# A nanobody against coenzyme PQQ synthesis protein D

The site on coenzyme PQQ synthesis protein D from Intestinibacter bartlettii posed a mixed chemical problem. Its helices presented greasy side chains among charged ones, a neighbouring strand offered backbone groups for hydrogen bonding, and its loops exposed more hydrophobic surface. A binder had to cover the nonpolar patches without leaving polar groups buried and unpaired.

No affinity measurements lie behind this account, and every structure and outcome is a prediction.

The target, possibly one domain of the full protein: MWFNVIMKIKSGYIFRNIADQPMVIPVSDRIADFNGIISLNEAGAFLWRLLEPGAERDELISALLGEYDLSRTDAEKDVDDFIKILSERNVLENQ

The starting nanobody: QVQLVESGGGLVQPGGSLRLSCAASGSTSGRNIRGWYRQAPGKQRELVAHINSGGSTDYADSVKGRFTISRDNAKNTVYLQMNSLKPEDTAVYYCNELRFTSPYGGTGIYDVTVSWGQGTQVTVSS

Co-folded model of the target and the binder:
Amino acid sequence: MWFNVIMKIKSGYIFRNIADQPMVIPVSDRIADFNGIISLNEAGAFLWRLLEPGAERDELISALLGEYDLSRTDAEKDVDDFIKILSERNVLENQ
Amino acid sequence: QVQLVESGGGLVQPGGSLRLSCAASGSTSGRNIRGWYRQAPGKQRELVAHINSGGSTDYADSVKGRFTISRDNAKNTVYLQMNSLKPEDTAVYYCNELRFTSPYGGTGIYDVTVSWGQGTQVTVSS
Repeated sequence: MWFNVIMKIKSGYIFRNIADQPMVIPVSDRIADFNGIISLNEAGAFLWRLLEPGAERDELISALLGEYDLSRTDAEKDVDDFIKILSERNVLENQ
Repeated sequence: QVQLVESGGGLVQPGGSLRLSCAASGSTSGRNIRGWYRQAPGKQRELVAHINSGGSTDYADSVKGRFTISRDNAKNTVYLQMNSLKPEDTAVYYCNELRFTSPYGGTGIYDVTVSWGQGTQVTVSS
């Protein structure tokens, strides 16, 4: 049985639509941290929701291809760029 | 940097009304969300209302139907009309602004910067 690396959003983030804008808000001990808020477009929100329970790279790519009209090359780039930014922001579990 | 100044707080009887104002200076054009939060003594700061640049709004359940947020973009000012006030509405009211920046160009991921006002006291008491 072969597994790719599963990427998962760390605990301590909540997803909310605020005035029709998707937002990810850090929360510690039920207190929101307004200094770490990230806003996402529709495709970013789609990927974020897939990463919340955990997902592999190929799962994210396949989900984008099924939801949007784009090439596999573009989907791969979009997923890789998205993951790179999330990794830089330290919002992904490492394992 | 954006500076936010609240006004319009005061003492009012239950069932009364107040209108809060939040004037912004130093702000630039662009997408933003303006809002009102409140904090009673010993409690966490909680959402009251938000309004985006296009006029879409959100309200906390506890104030729906009684409070109305609005904005005047020409004056860089947001308002909170508070009607049917209850003692439970007693708090310091803070306005804020959420401003979006994209250091990642075109990716649809934005950092959000939050600015807060200094607060204005609203007291609802017999």

Numbering runs sequentially along each chain rather than following an antibody scheme. Mutations always refer to the binder, and a script introduced them into the best design so far.

In the starting model, CDR3 ran along target I37 to N41 and reached the helix bearing F82, I85 and R89. CDR1 and CDR2 met target I18 to Q21, while the framework covered target I31 and F34.

## CDR3 along the helix and strand

The first variant was I109T, at an isoleucine that nestled against target L40, F82 and I85. Predicted binding went down relative to the starting design. No reliable pose emerged, and threonine, smaller and carrying a hydroxyl, was probably a poor fit among those nonpolar side chains.

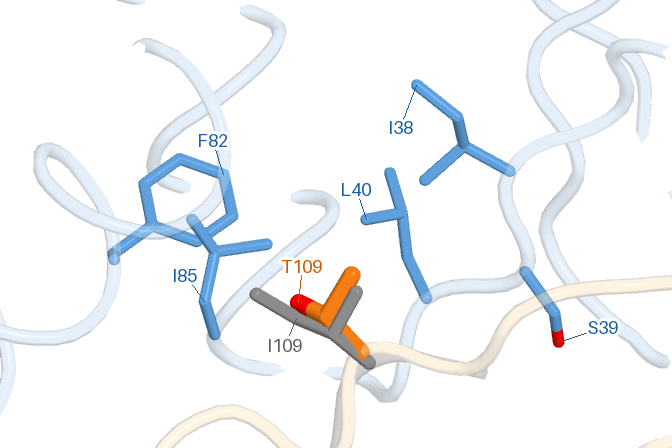
I109T beside target L40, F82 and I85, with the old side chain gray, the new one orange and target residues blue, as in all close-ups. The close-ups each come from a single predicted structure, whose polar contacts are dashed; the description keeps to bonds found in a majority of the models.

Y104S replaced a tyrosine that leaned on target I85 and hydrogen-bonded to target R89. It yielded a looser predicted binder, with no dependable placement. Serine kept a hydroxyl but lost the ring, which may have mattered for reach or for the shape of the loop.

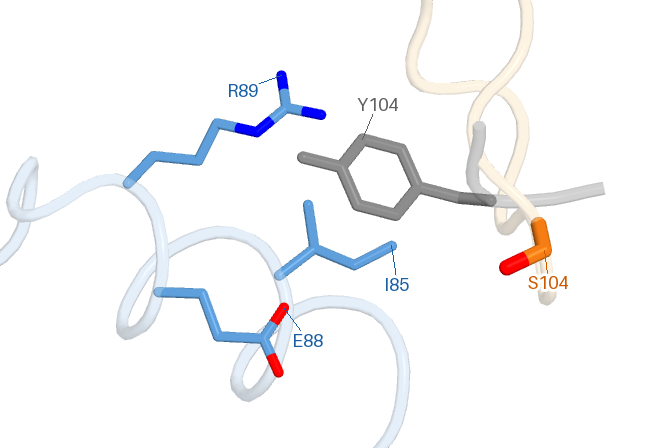
Y104S with target I85, E88 and R89.

V112N changed a valine that lay against target I37 and S39 and shared a backbone hydrogen bond with I37. In silico, it raised affinity and became the best design so far. N112 exchanged those contacts for a hydrogen bond to target S39, plausibly a better match for a polar neighbour.

The wider interface also shifted, which may have contributed. Binder R45 and L47 reached target F34, binder I33 left target I18 and A19 for M23, and binder N52 stopped resting against target A19.

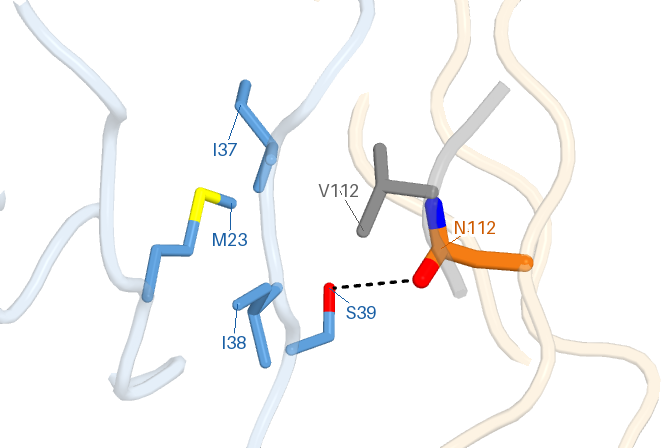
V112N with target M23, I37, I38 and S39.

## The tip of CDR3

G106R put an arginine in place of a glycine that only grazed target D78. Much worse binding was the likely result, and the complex could not be modelled with confidence. An acidic neighbour was evidently not enough, perhaps because this version of the loop could not present the arginine to it.

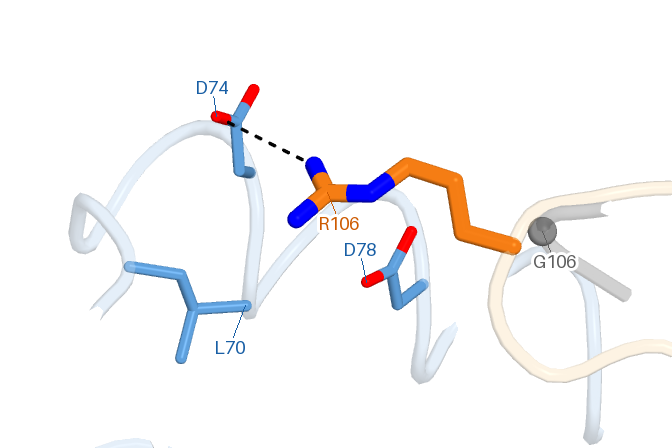
G106R with target L70, D74 and D78.

G108Y altered a glycine whose backbone hydrogen-bonded to that of target N41. The computed result was a large loss relative to the best design so far, with no settled pose. Glycine allows close approach and unusual backbone angles, and tyrosine may have denied the loop either.

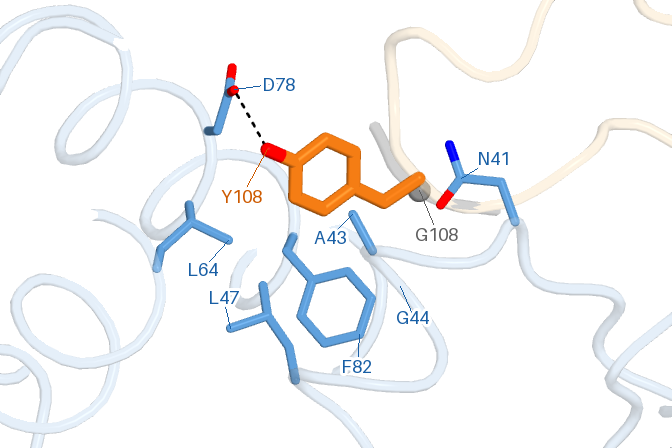
G108Y with target N41, A43, G44, L47 and F82.

As for T107P, which replaced a threonine resting on target I85, the binder was predicted to bind far worse. Its position on the target became uncertain. Proline restricts the backbone and removes an amide hydrogen, a constraint that may not have suited the surrounding sequence as it then stood.

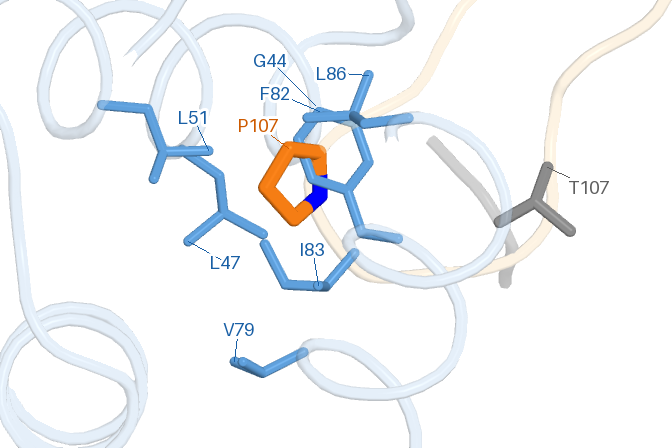
T107P laid onto the earlier design's pose, with target G44, L47, F82 and L86.

G108D returned to the glycine paired with target N41, this time introducing a short acid. Modelled binding fell steeply, and no trustworthy complex formed. Since aspartate and tyrosine share little chemistry, the loss of glycine itself looked like the common cause.

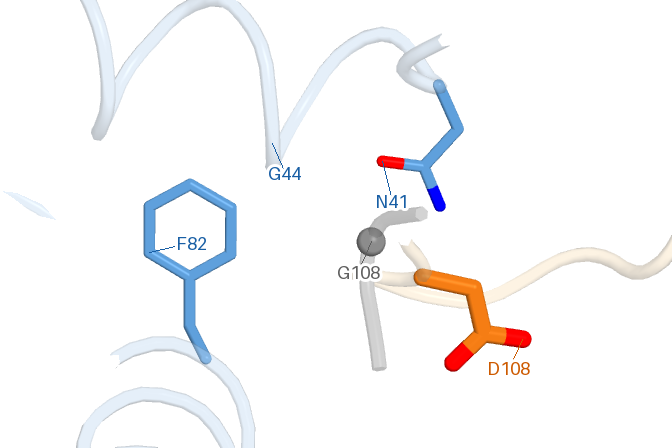
G108D with target N41, G44 and F82.

## Around target Q21

The next variant combined I33M, T57V and F100H. Binder I33 had contacted target Q21 and M23, T57 had brushed target A19, and F100 had covered target Q21 and S39. The combination yielded a far looser predicted binder without a clear pose. It changed shape or polarity in all three CDRs, so no single mutation could be blamed.

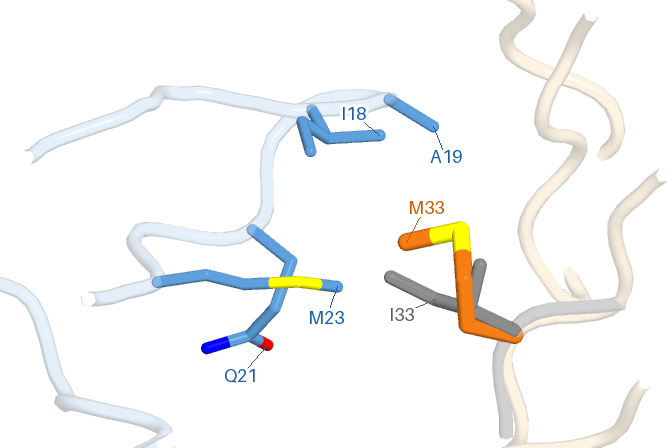
I33M laid onto the earlier design's pose, with target I18, A19, Q21 and M23.

F100L changed only the phenylalanine lying over target Q21 and S39. It was expected to raise affinity and was carried forward alongside V112N. L100 kept the Q21 contact and gave up S39. Binder S56 settled against target D20, and binder N112 gained a hydrogen bond to the backbone of target I37. The smaller, still nonpolar leucine may have let its neighbours seat better.

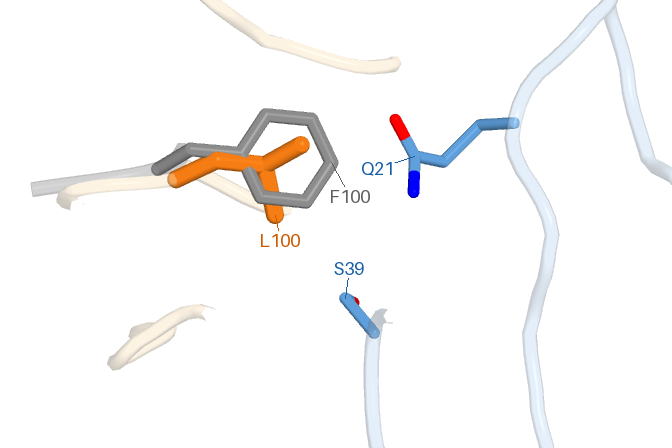
F100L with target Q21 and S39.

## The CDR3 turn facing the helices

G106R was tried again, now with L100 present and the glycine still at the fringe of target D78. The prediction was much worse binding, with no credible pose. The change at position 100 had apparently done nothing to help the loop accommodate arginine.

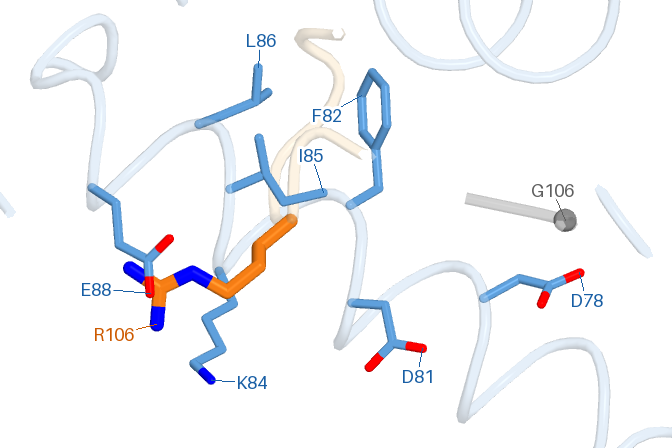
G106R laid onto the earlier design's pose, with target D78, D81, F82 and I85.

Y104L replaced the tyrosine at a stage when it made no persistent contact with the target. The computed result was a large loss, and the binder's placement was unresolved. The contacts did not explain this. Together with the serine variant, it suggested that the ring helped organise CDR3.

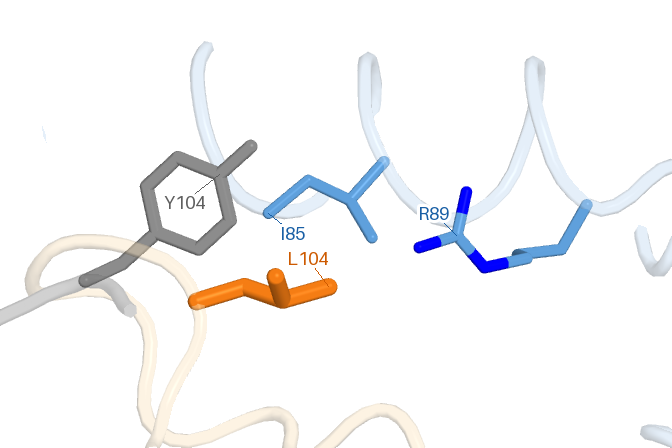
Y104L with target I85 and R89.

With G108H, at the glycine still bonded to the backbone of target N41, the binder was predicted to bind far worse. Again no pose could be trusted. Three different side chains had now given the same result, consistent with a need for glycine's small size or backbone freedom.

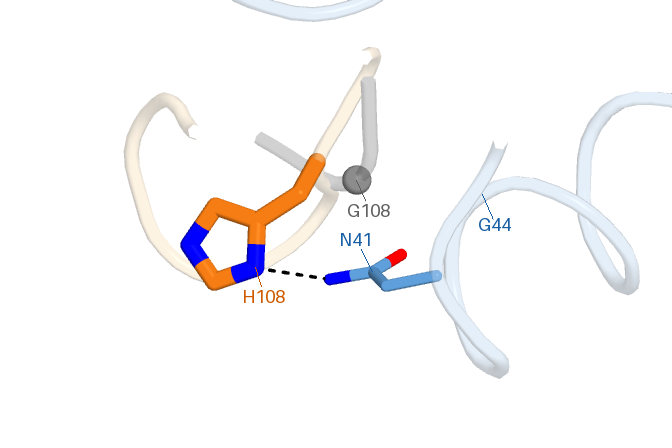
G108H with target N41 and G44.

## CDR1, CDR2 and the edges of the interface

I33V shortened the CDR1 isoleucine that sat against target Q21 and M23. Predicted binding went down. Valine reached the same two residues, so the contacts alone did not account for the drop, though one fewer carbon may have left the fit less snug.

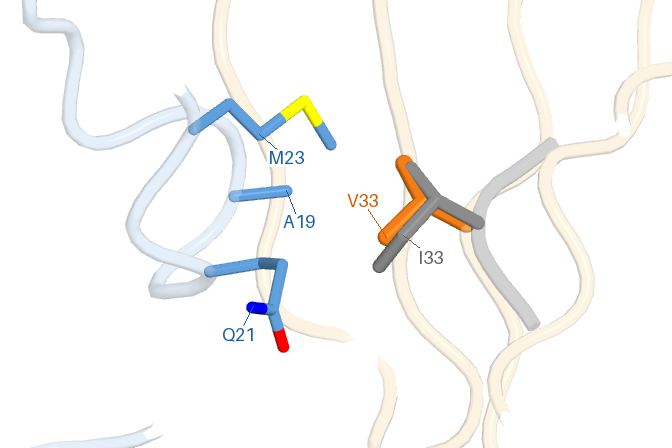
I33V with target A19, Q21 and M23.

G105R changed a CDR3 glycine that had no lasting contact with the target. It yielded a much looser predicted binder with no well-defined pose. As there was no direct interaction to lose, the cost probably lay in the conformation of the loop.

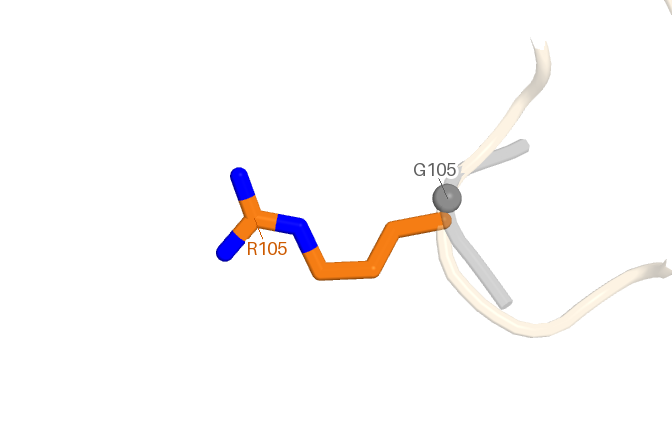
G105R, with no target residue close enough to be drawn.

I51T, T57A and L100V were introduced together. Binder I51 and T57 had only skimmed target A19, while L100 rested on target Q21. In silico, the set sharply lowered affinity and left the pose in doubt. Each mutation shrank a side chain, possibly weakening support within CDR2 or contact with Q21, but their effects could not be separated.

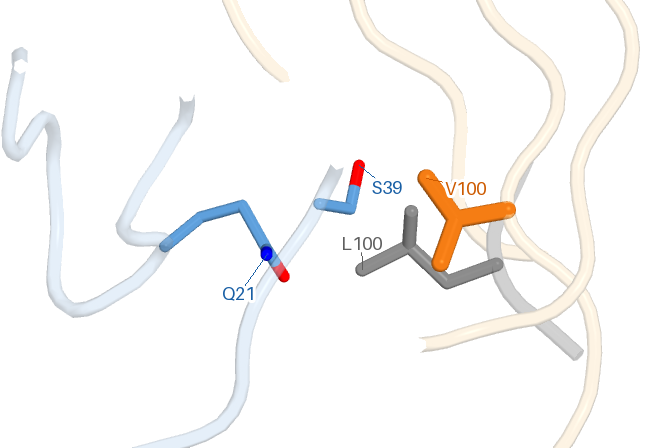
L100V with target Q21 and S39.

V114E placed an acid where valine by then lightly touched target F34 and N35. Far worse binding was the likely outcome, with no convincing complex. A carboxylate is costly to strip of water, and it may have been unwelcome beside the patch where the framework covered target F34.

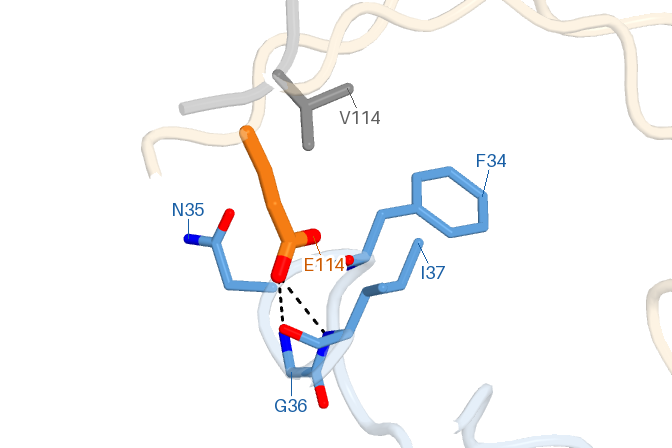
V114E with target F34, N35, G36 and I37.

R31F swapped a CDR1 arginine in glancing contact with target Q21 for an aromatic ring. The computed result was parity with the best design so far, and the mutation was not kept. F31 was just as marginal to Q21, although binder L47 gained a contact with target I18. This peripheral position seemed to need no positive charge.

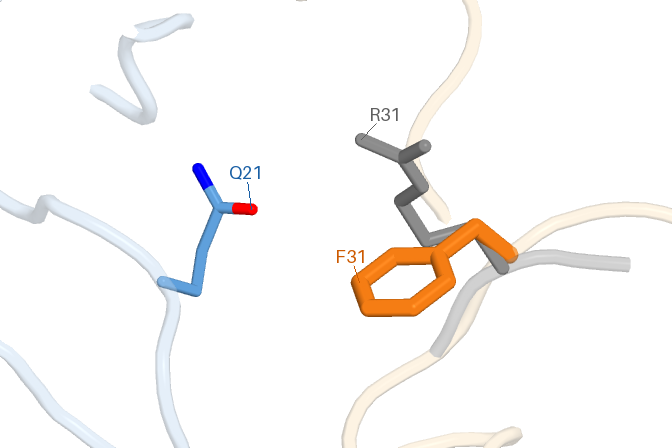
R31F with target Q21.

## Facing the target's acidic residues

S56W, G106K and T107K formed one variant. Binder S56 had touched and hydrogen-bonded to target D20, G106 had grazed target D78, and T107 had lain against target D81 and I85. The binder was predicted to bind far worse and had no reliable pose. The lysines might have paired with the acids, but tryptophan removed the hydroxyl available to D20, and the loop may have been disturbed. The cause could not be assigned.

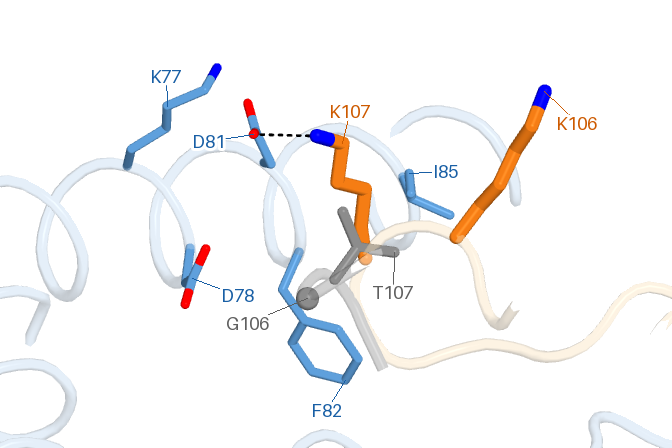
T107K and G106K with target K77, D78, D81, F82 and I85.

Another variant combined R31L, G106R and T107P. Binder R31 had been marginal to target Q21 and G106 to target D78, while T107 had rested on target D81 and I85. Predicted binding went up, and all three mutations were carried forward.

R106 lay against target D78, formed a salt bridge with it, and hydrogen-bonded through its backbone to target N41. P107 sat among target A43, L47, D78 and F82, while L31 made no steady contact. Binder G108 added a hydrogen bond to target N41, binder I109 traded target F82 for I38 and R89, and binder N112 lost its bond to target S39.

G106R and T107P had each been strongly unfavorable alone. One reading is that proline set a turn that aimed arginine at D78, while the salt bridge held proline against the hydrophobic patch. The pair was never tested without R31L, however, and T107P alone had been tested before F100L, so this cooperation remained an inference.

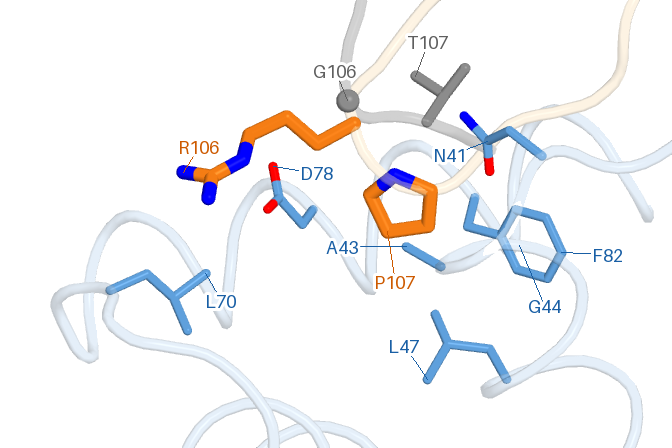
T107P and G106R with target N41, A43, L47, D78 and F82.

## What this target wants

The best design overall carried R31L, F100L, G106R, T107P and V112N. It was predicted to bind far better than the start, with a confidently modelled interface.

Its sequence: QVQLVESGGGLVQPGGSLRLSCAASGSTSGLNIRGWYRQAPGKQRELVAHINSGGSTDYADSVKGRFTISRDNAKNTVYLQMNSLKPEDTAVYYCNELRLTSPYGRPGIYDNTVSWGQGTQVTVSS

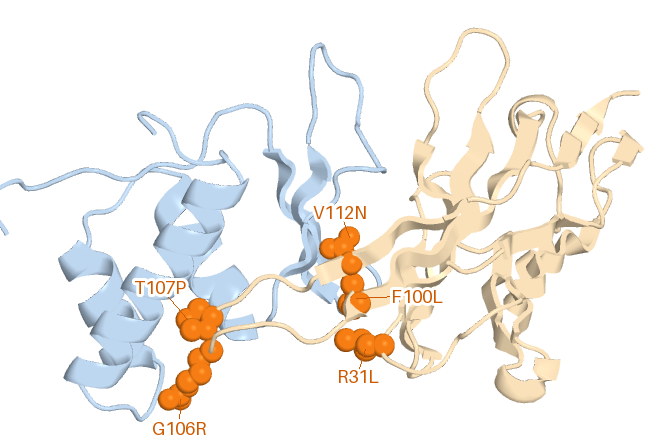
The whole final complex, with the target pale blue, the binder pale orange and the side chains that differ from the start as orange spheres.

The predictions favored a CDR3 that followed the target's strand and turned closely against its helices. Binder G108 and Y110 supplied backbone hydrogen bonds to target N41 and S39. Position 109 favored a substantial hydrophobic side chain against target I38, L40 and I85, and position 112 favored asparagine over valine beside target I37. Arginine at 106, paired with target D78, and proline at 107, against target A43, L47 and F82, were favored only together, in a variant that also carried R31L.

Near target Q21, the models preferred leucine to phenylalanine at binder position 100 and isoleucine to valine at 33. Binder H50, N52, S56 and D58 met target I18 to D20, and framework Y37, L47 and W116 covered target F34, although none was tested individually. Binder position 31 appeared tolerant.

The predictions argued against any side chain at binder position 108, threonine at 109, an acid at 114, and charge added to the turn merely because acids lay nearby. They also favored keeping binder Y104 and G105, whose replacement was costly even when they made no steady contact with the target.